User: The target is NIPBL: MNESVDVMDVIAICCPKYKDRPQIERVVQKTSNGFSVQWMAGSYSGSWTEAKRRDGRKLVPWVDTIKESDIIYKKIALTSANKLTNKVVQTLRSLYAAKDGTSS
The starting nanobody, numbered sequentially along its chain, is: QLQLVESGGGLVQAGGSMRLSCAASGSIIDSVMGWHRQAPGKQRELVAAIVEDFTLYDDSVKGRFTISRDNTKNTVYLQMNSLKVEDTAVYYCARTTISYFPKRYWGQGTQVTVSS

Structure prediction before any mutation:
Amino acid sequence: MNESVDVMDVIAICCPKYKDRPQIERVVQKTSNGFSVQWMAGSYSGSWTEAKRRDGRKLVPWVDTIKESDIIYKKIALTSANKLTNKVVQTLRSLYAAKDGTSS
Amino acid sequence: QLQLVESGGGLVQAGGSMRLSCAASGSIIDSVMGWHRQAPGKQRELVAAIVEDFTLYDDSVKGRFTISRDNTKNTVYLQMNSLKVEDTAVYYCARTTISYFPKRYWGQGTQVTVSS
Repeated sequence: MNESVDVMDVIAICCPKYKDRPQIERVVQKTSNGFSVQWMAGSYSGSWTEAKRRDGRKLVPWVDTIKESDIIYKKIALTSANKLTNKVVQTLRSLYAAKDGTSS
Repeated sequence: QLQLVESGGGLVQAGGSMRLSCAASGSIIDSVMGWHRQAPGKQRELVAAIVEDFTLYDDSVKGRFTISRDNTKNTVYLQMNSLKVEDTAVYYCARTTISYFPKRYWGQGTQVTVSS
């Protein structure tokens, strides 16, 4: 593994539900078999914010667990406007294409 | 047109090792380079990929296979250790351009056969 995954890192995972929206997560903690992550909401061109869900009466962070093998890109640096850089966008599009095998 | 030529495949006994090479006719710096494999009757699947210093691996090969590249030689390698019969497949080198609209280029493939 070239880079470690640390708490608060921003990462991308496979596989996006929508081809124009990457799956971006913030690492909350390490687990025995992977990571606890909070979903982020955004788009390739838009700003990213932490997603929340309703849990009874409270609005709580939308957290899931993932395996390290779900991660397709690590240590994403968001701009000061909480956006993906052009280089990251291009790299993510290319990694998803490489992972899914769906390109000409 | 960029060309990719794989080499290094062949027959190996289970538990053995093999190194695949993929020579590109042009620069691979601006690319996601990868190895895919296709076993008889199965779909082609990603085995490993490399971009800059980042690598990723399919779960079935993690810890056994290592992808690497030499940008000065425009060559990508796949070191395969602790080979298993289920690793038997045609291995293809792939280049995916880093772009808003990625394009994929494939080599001809090299056969890897792991005997028990």

Expert: All structures and binding effects here are computed predictions, not measurements.

User: If we make I98->R in the binder, do we lose affinity?

Expert: No, we are predicted to gain it. In CDR3, I98 rests against target Q90. Arginine keeps that contact and also reaches target T91, which may outweigh placing a positive charge near target K87. This variant becomes the current lead.

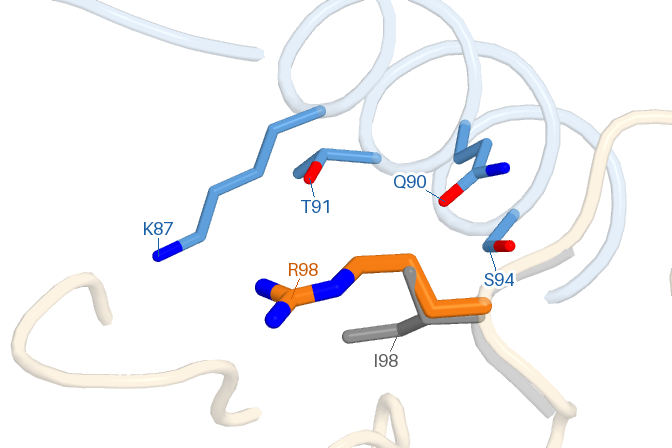
I98->R, with the old side chain gray, the new one orange, and target K87, Q90, T91 and S94 blue. These views use one predicted model apiece and draw its polar contacts as dashes; the text follows the consensus of the predictions, so the two can differ.

User: Predict the direction in which F54->Y shifts affinity.

Expert: Upward; predicted affinity rises. In CDR2, F54 lies against the target strand I72, Y73 and K74 and touches L95. Tyrosine keeps the strand contacts, trades target L95 for N2, and hydrogen bonds to the backbone of I72 and K74. Adding a hydroxyl while retaining the ring probably explains the gain. The mutation joins the current lead.

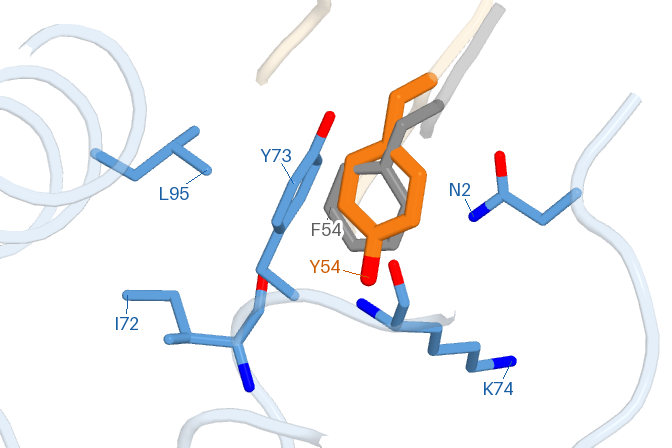
F54->Y beside target N2, I72, Y73, K74 and L95.

User: What does Y100->R do to binding?

Expert: It weakens predicted binding. In CDR3, Y100 sits against target V89 and R93, with a backbone hydrogen bond to R93. Arginine loses that bond and the V89 contact, and its positive charge probably repels R93.

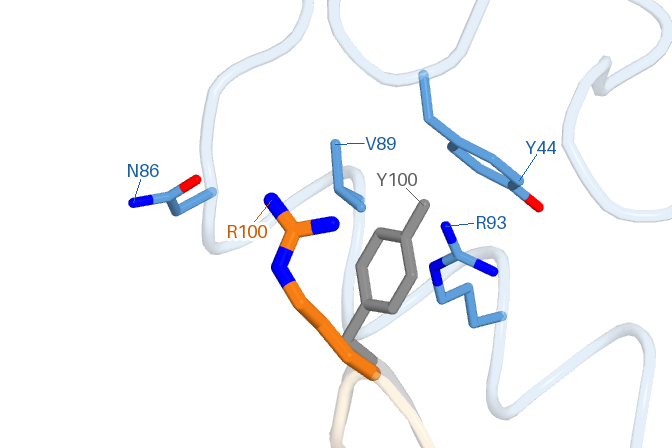
Y100->R with target Y44, N86, V89 and R93.

User: Consider Y54->F/T97->H. Does it raise, lower, or preserve binding?

Expert: It lowers predicted binding sharply. The variant cannot be placed reliably on the target, so its contacts are unknown. It removes the Y54 hydroxyl and enlarges CDR3 residue 97, whose backbone hydrogen bonds to target S94 in the current lead. Earlier designs accommodate F54, which casts suspicion on histidine, but its effect is not isolated.

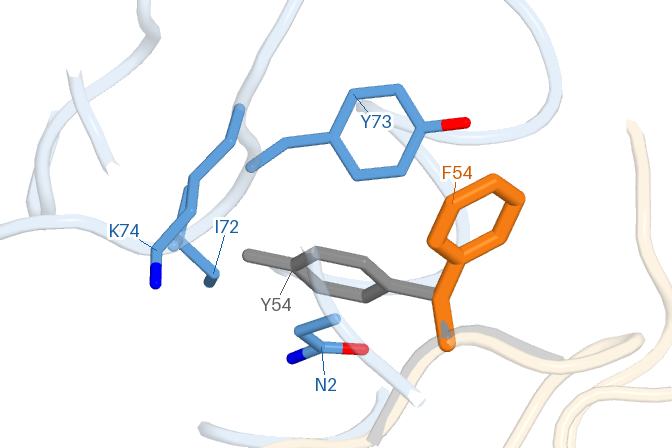
Y54->F overlaid on the earlier design's pose, with target N2, I72, Y73 and K74.

User: Is E52->D an improvement or a regression over the current lead?

Expert: Neither; it is predicted to bind on par. Both acids at this CDR2 position form a salt bridge with target K87, suggesting that side-chain length has some leeway. The current lead keeps E52.

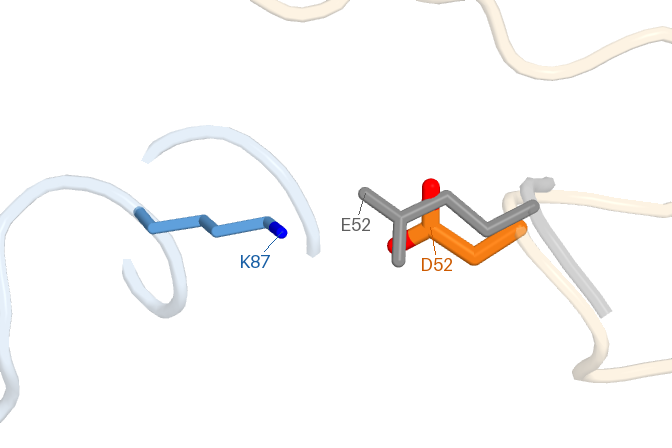
E52->D beside target K87.

User: Is it true, as my colleague thinks, that R98->L binds more poorly than the current lead?

Expert: No, modelled binding is comparable. Leucine gives up target Q90 but still touches T91 and removes the like charge near K87, so these effects may cancel. R98 stays.

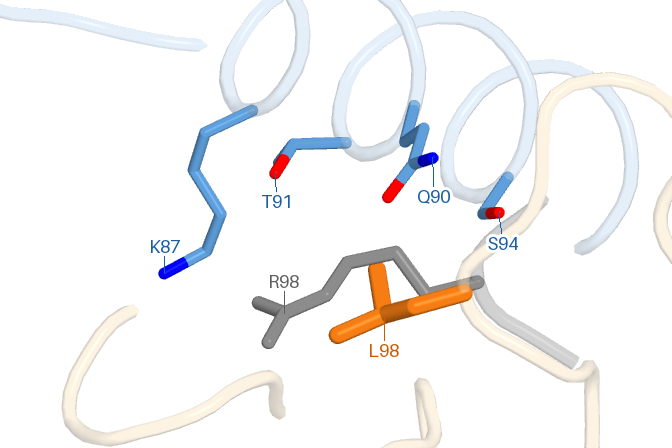
R98->L with target K87, Q90, T91 and S94.

User: If we make R98->N, do we lose affinity?

Expert: Yes, predicted affinity falls. The short, polar asparagine touches target Q90 but misses T91, hinting that reaching T91 matters. Binder R104 and W106 also lose contacts with target T102 and S103, respectively.

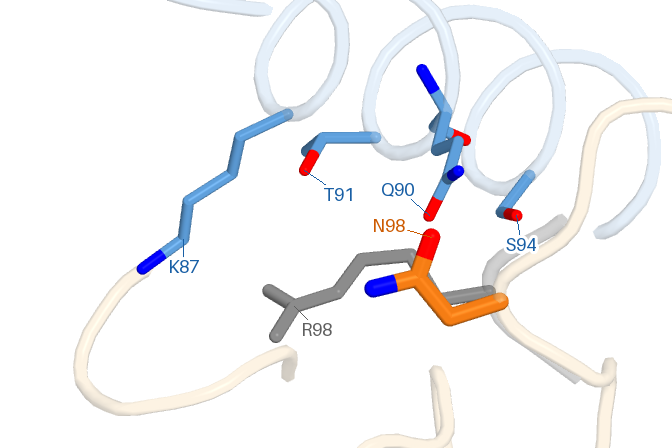
R98->N with target K87, Q90, T91 and S94.

User: Which way does S99->G shift affinity?

Expert: Downward; computed affinity drops steeply. In CDR3, S99 hydrogen bonds through its backbone to target S94. Glycine only grazes the target helix, and binder Y100 loses its backbone bond to target R93 too. Glycine's flexibility may loosen the loop shape that aligns these bonds.

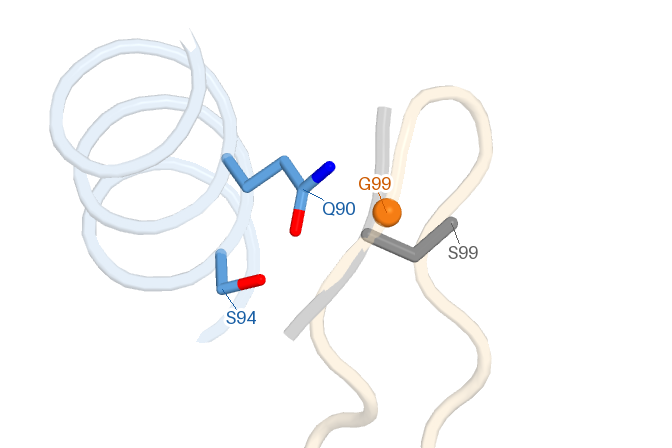
S99->G beside target Q90 and S94.

User: What does T55->H/Y100->Q do to binding?

Expert: It weakens modelled binding. In CDR2, H55 retains threonine's backbone bond to target N2. Q100 hydrogen bonds to target R93 but lacks the ring's packing against V89 and R93, and binder S99 loses its bond to target S94. Losing the ring is a plausible cause, though histidine may contribute.

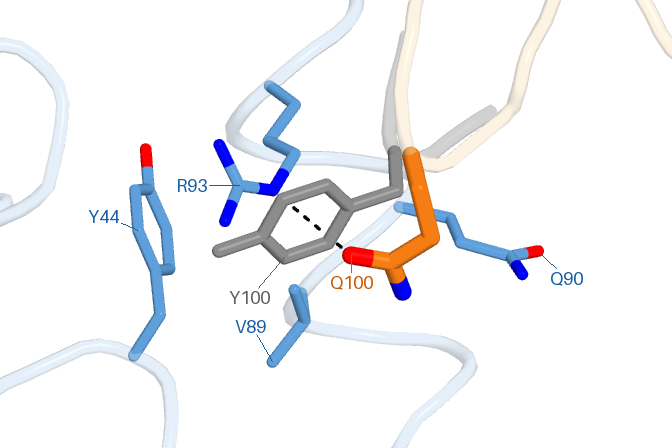
Y100->Q with target Y44, V89, Q90 and R93.

User: Consider S99->Y/Y100->W. Does it raise, lower, or preserve binding?

Expert: It is predicted to lower it greatly. W100 keeps tyrosine's contacts and adds target Y44, but Y99 loses serine's backbone bond to target S94 and hardly meets it. A bulky residue 99 may distort the loop, although the two mutations cannot be judged separately.

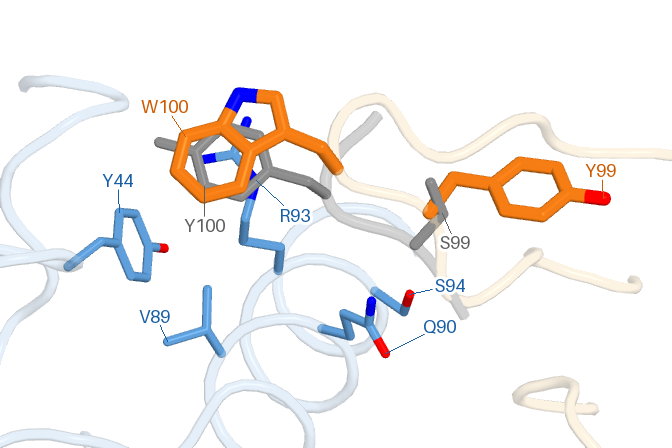
S99->Y/Y100->W with target Y44, V89, Q90, R93 and S94.

User: Is K103->M/R104->Q an improvement or a regression?

Expert: A predicted regression. In CDR3, K103 has no lasting target contact, while R104 hydrogen bonds to the backbone of target A97, A98 and T102. M103 picks up target A98, but Q104 disengages. The binder also shifts, and its Y54 loses hold of target I72. Either mutation could be responsible.

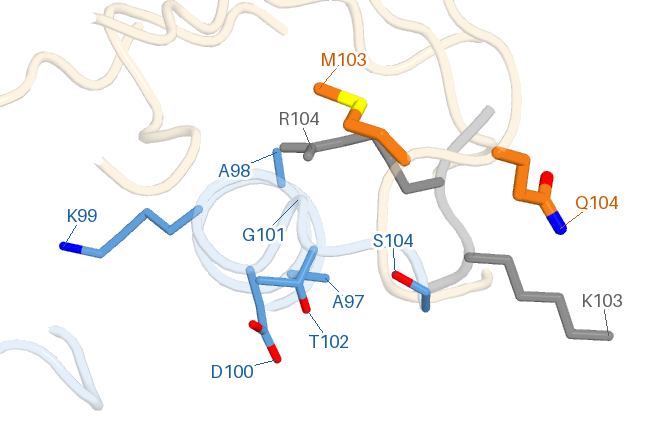
K103->M/R104->Q with target A97 through T102 and S104.

User: My colleague expects V32->E/Y100->H to bind more poorly than the current lead. Do you agree?

Expert: Yes, predicted binding is far poorer. No dependable bound arrangement emerges, so only the old contacts offer clues. In CDR1, V32 nestles against target S94 and L95, where a charge may be costly, and histidine offers a smaller, more polar ring to target V89 and R93. This variant cannot separate the two effects.

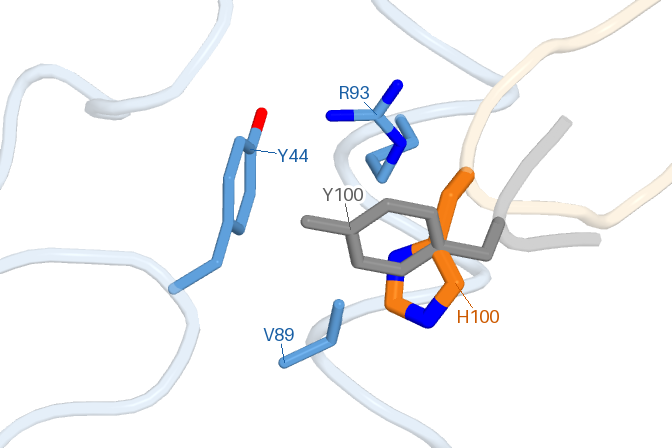
Y100->H overlaid on the earlier design's pose, with target Y44, V89 and R93.

User: If we make K103->I/R104->I, do we lose affinity?

Expert: No, we gain predicted affinity. Like lysine, I103 makes no lasting target contact. I104 gives up arginine's hydrogen bonds and leans on target G101, while binder W106 loses target S103. These contacts do not explain the gain, and neither mutation can claim it alone. Both enter the current lead.

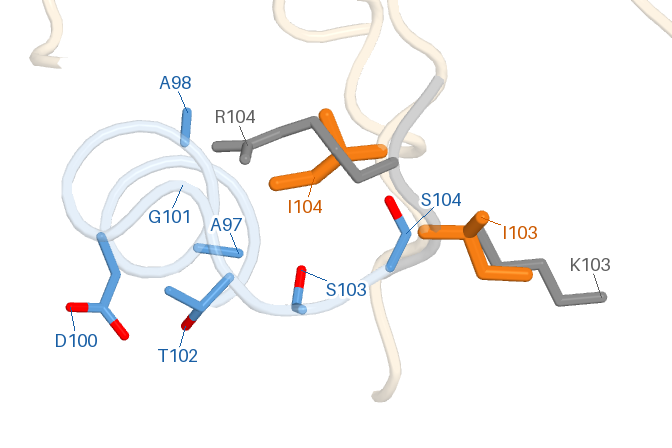
K103->I/R104->I with target A97, A98 and D100 through S104.

User: Predict how L56->R shifts affinity.

Expert: Downward; a large drop is expected. In CDR2, L56 makes a hydrophobic contact with target I72. Arginine keeps it, reaches target Y96 and bonds to the backbone of target K19 and L95. However, the binder moves, breaking hydrogen bonds from its Y54 to target I72 and its T55 to target N2. The new contacts apparently cannot repay that disruption.

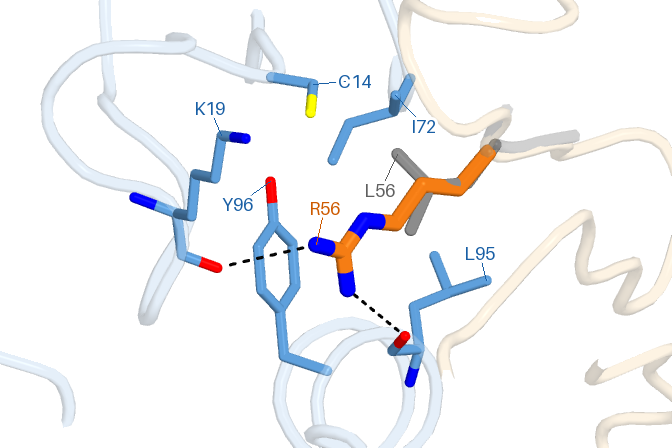
L56->R, with the old binder overlaid on the new pose, beside target C14, K19, I72, L95 and Y96.

User: What does R98->L do to binding in the current lead?

Expert: It greatly weakens predicted binding. Arginine lies against target Q90 and T91, whereas leucine now only brushes them, and binder Y54, T55 and D59 lose hydrogen bonds to target I72, N2 and S69. The same mutation is neutral without K103->I/R104->I, so its effect seems to depend on the rest of CDR3.

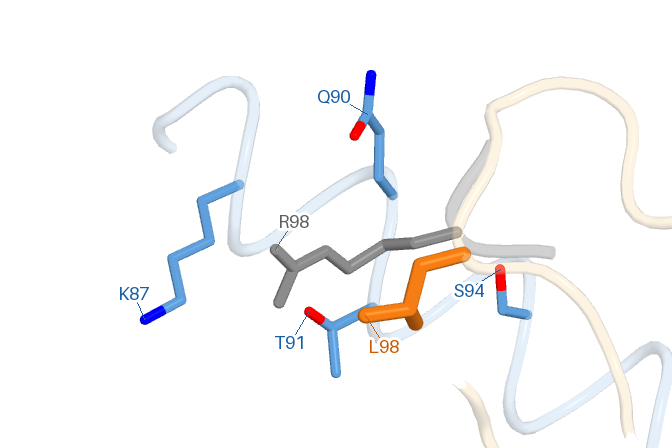
R98->L beside target K87, Q90, T91 and S94.

User: Consider Y105->H. Does it raise, lower, or preserve binding?

Expert: It preserves predicted binding. Neither residue at this CDR3 position steadily touches the target, which probably explains the tolerance. The current lead keeps Y105.

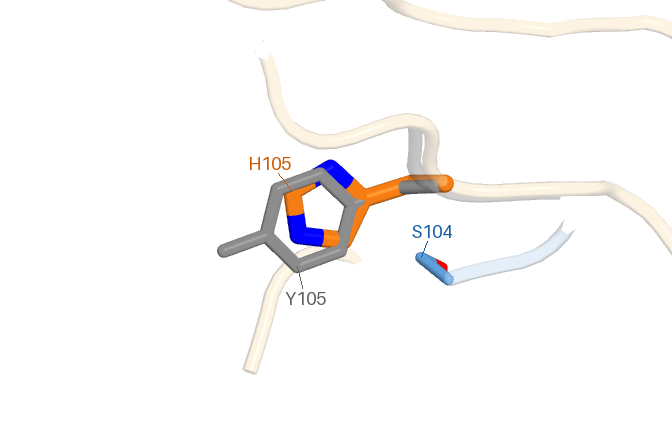
Y105->H with target S104.

User: Is V32->E alone an improvement or a regression?

Expert: A large predicted regression. Valine fits against target S94 and L95, while the glutamate variant yields no trustworthy complex. Burying a charge beside that leucine is a likely obstacle. This mutation could by itself account for the V32->E/Y100->H result, leaving histidine's effect unknown.

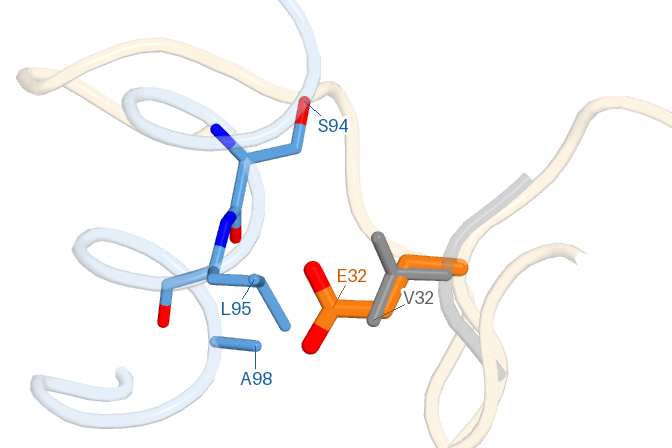
V32->E overlaid on the earlier design's pose, with target S94, L95 and A98.

User: Which design is best overall?

Expert: The current lead, carrying F54->Y/I98->R/K103->I/R104->I, is predicted to bind far better than the start, with a confidently modelled interface.

Its sequence is: QLQLVESGGGLVQAGGSMRLSCAASGSIIDSVMGWHRQAPGKQRELVAAIVEDYTLYDDSVKGRFTISRDNTKNTVYLQMNSLKVEDTAVYYCARTTRSYFPIIYWGQGTQVTVSS

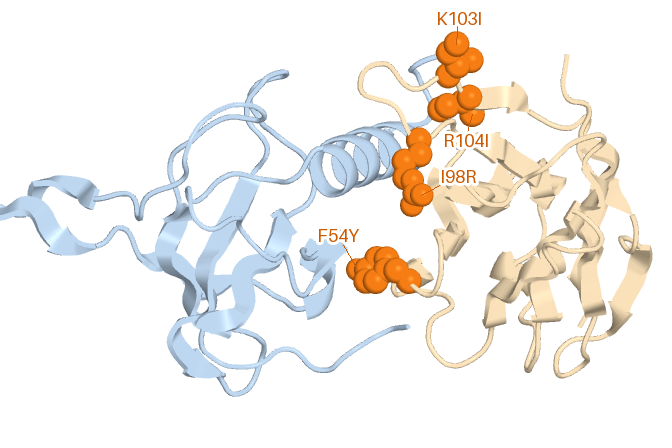
The whole final complex, with the target pale blue, the binder pale orange and the mutated side chains as orange spheres.

User: What does this target want from a binder?

Expert: The predictions favor CDR2 holding the target's I72 to K74 strand while CDR3 follows the helix around S94. In CDR2, that means tyrosine at 54 for packing and hydrogen bonding, and leucine at 56. Either acid serves at 52, opposite target K87.

Along the helix, they favor a small hydrophobic valine at binder position 32, arginine at 98 reaching target Q90 and T91, and tyrosine at 100 against target V89 and R93. Binder T97 and S99 are worth keeping for their backbone bonds to target S94. Isoleucines at 103 and 104 help as a pair, for unclear reasons.

They disfavor glutamate at binder position 32, arginine at 56 or 100, asparagine at 98, glycine at 99, and leucine at 98 once the isoleucine pair is present.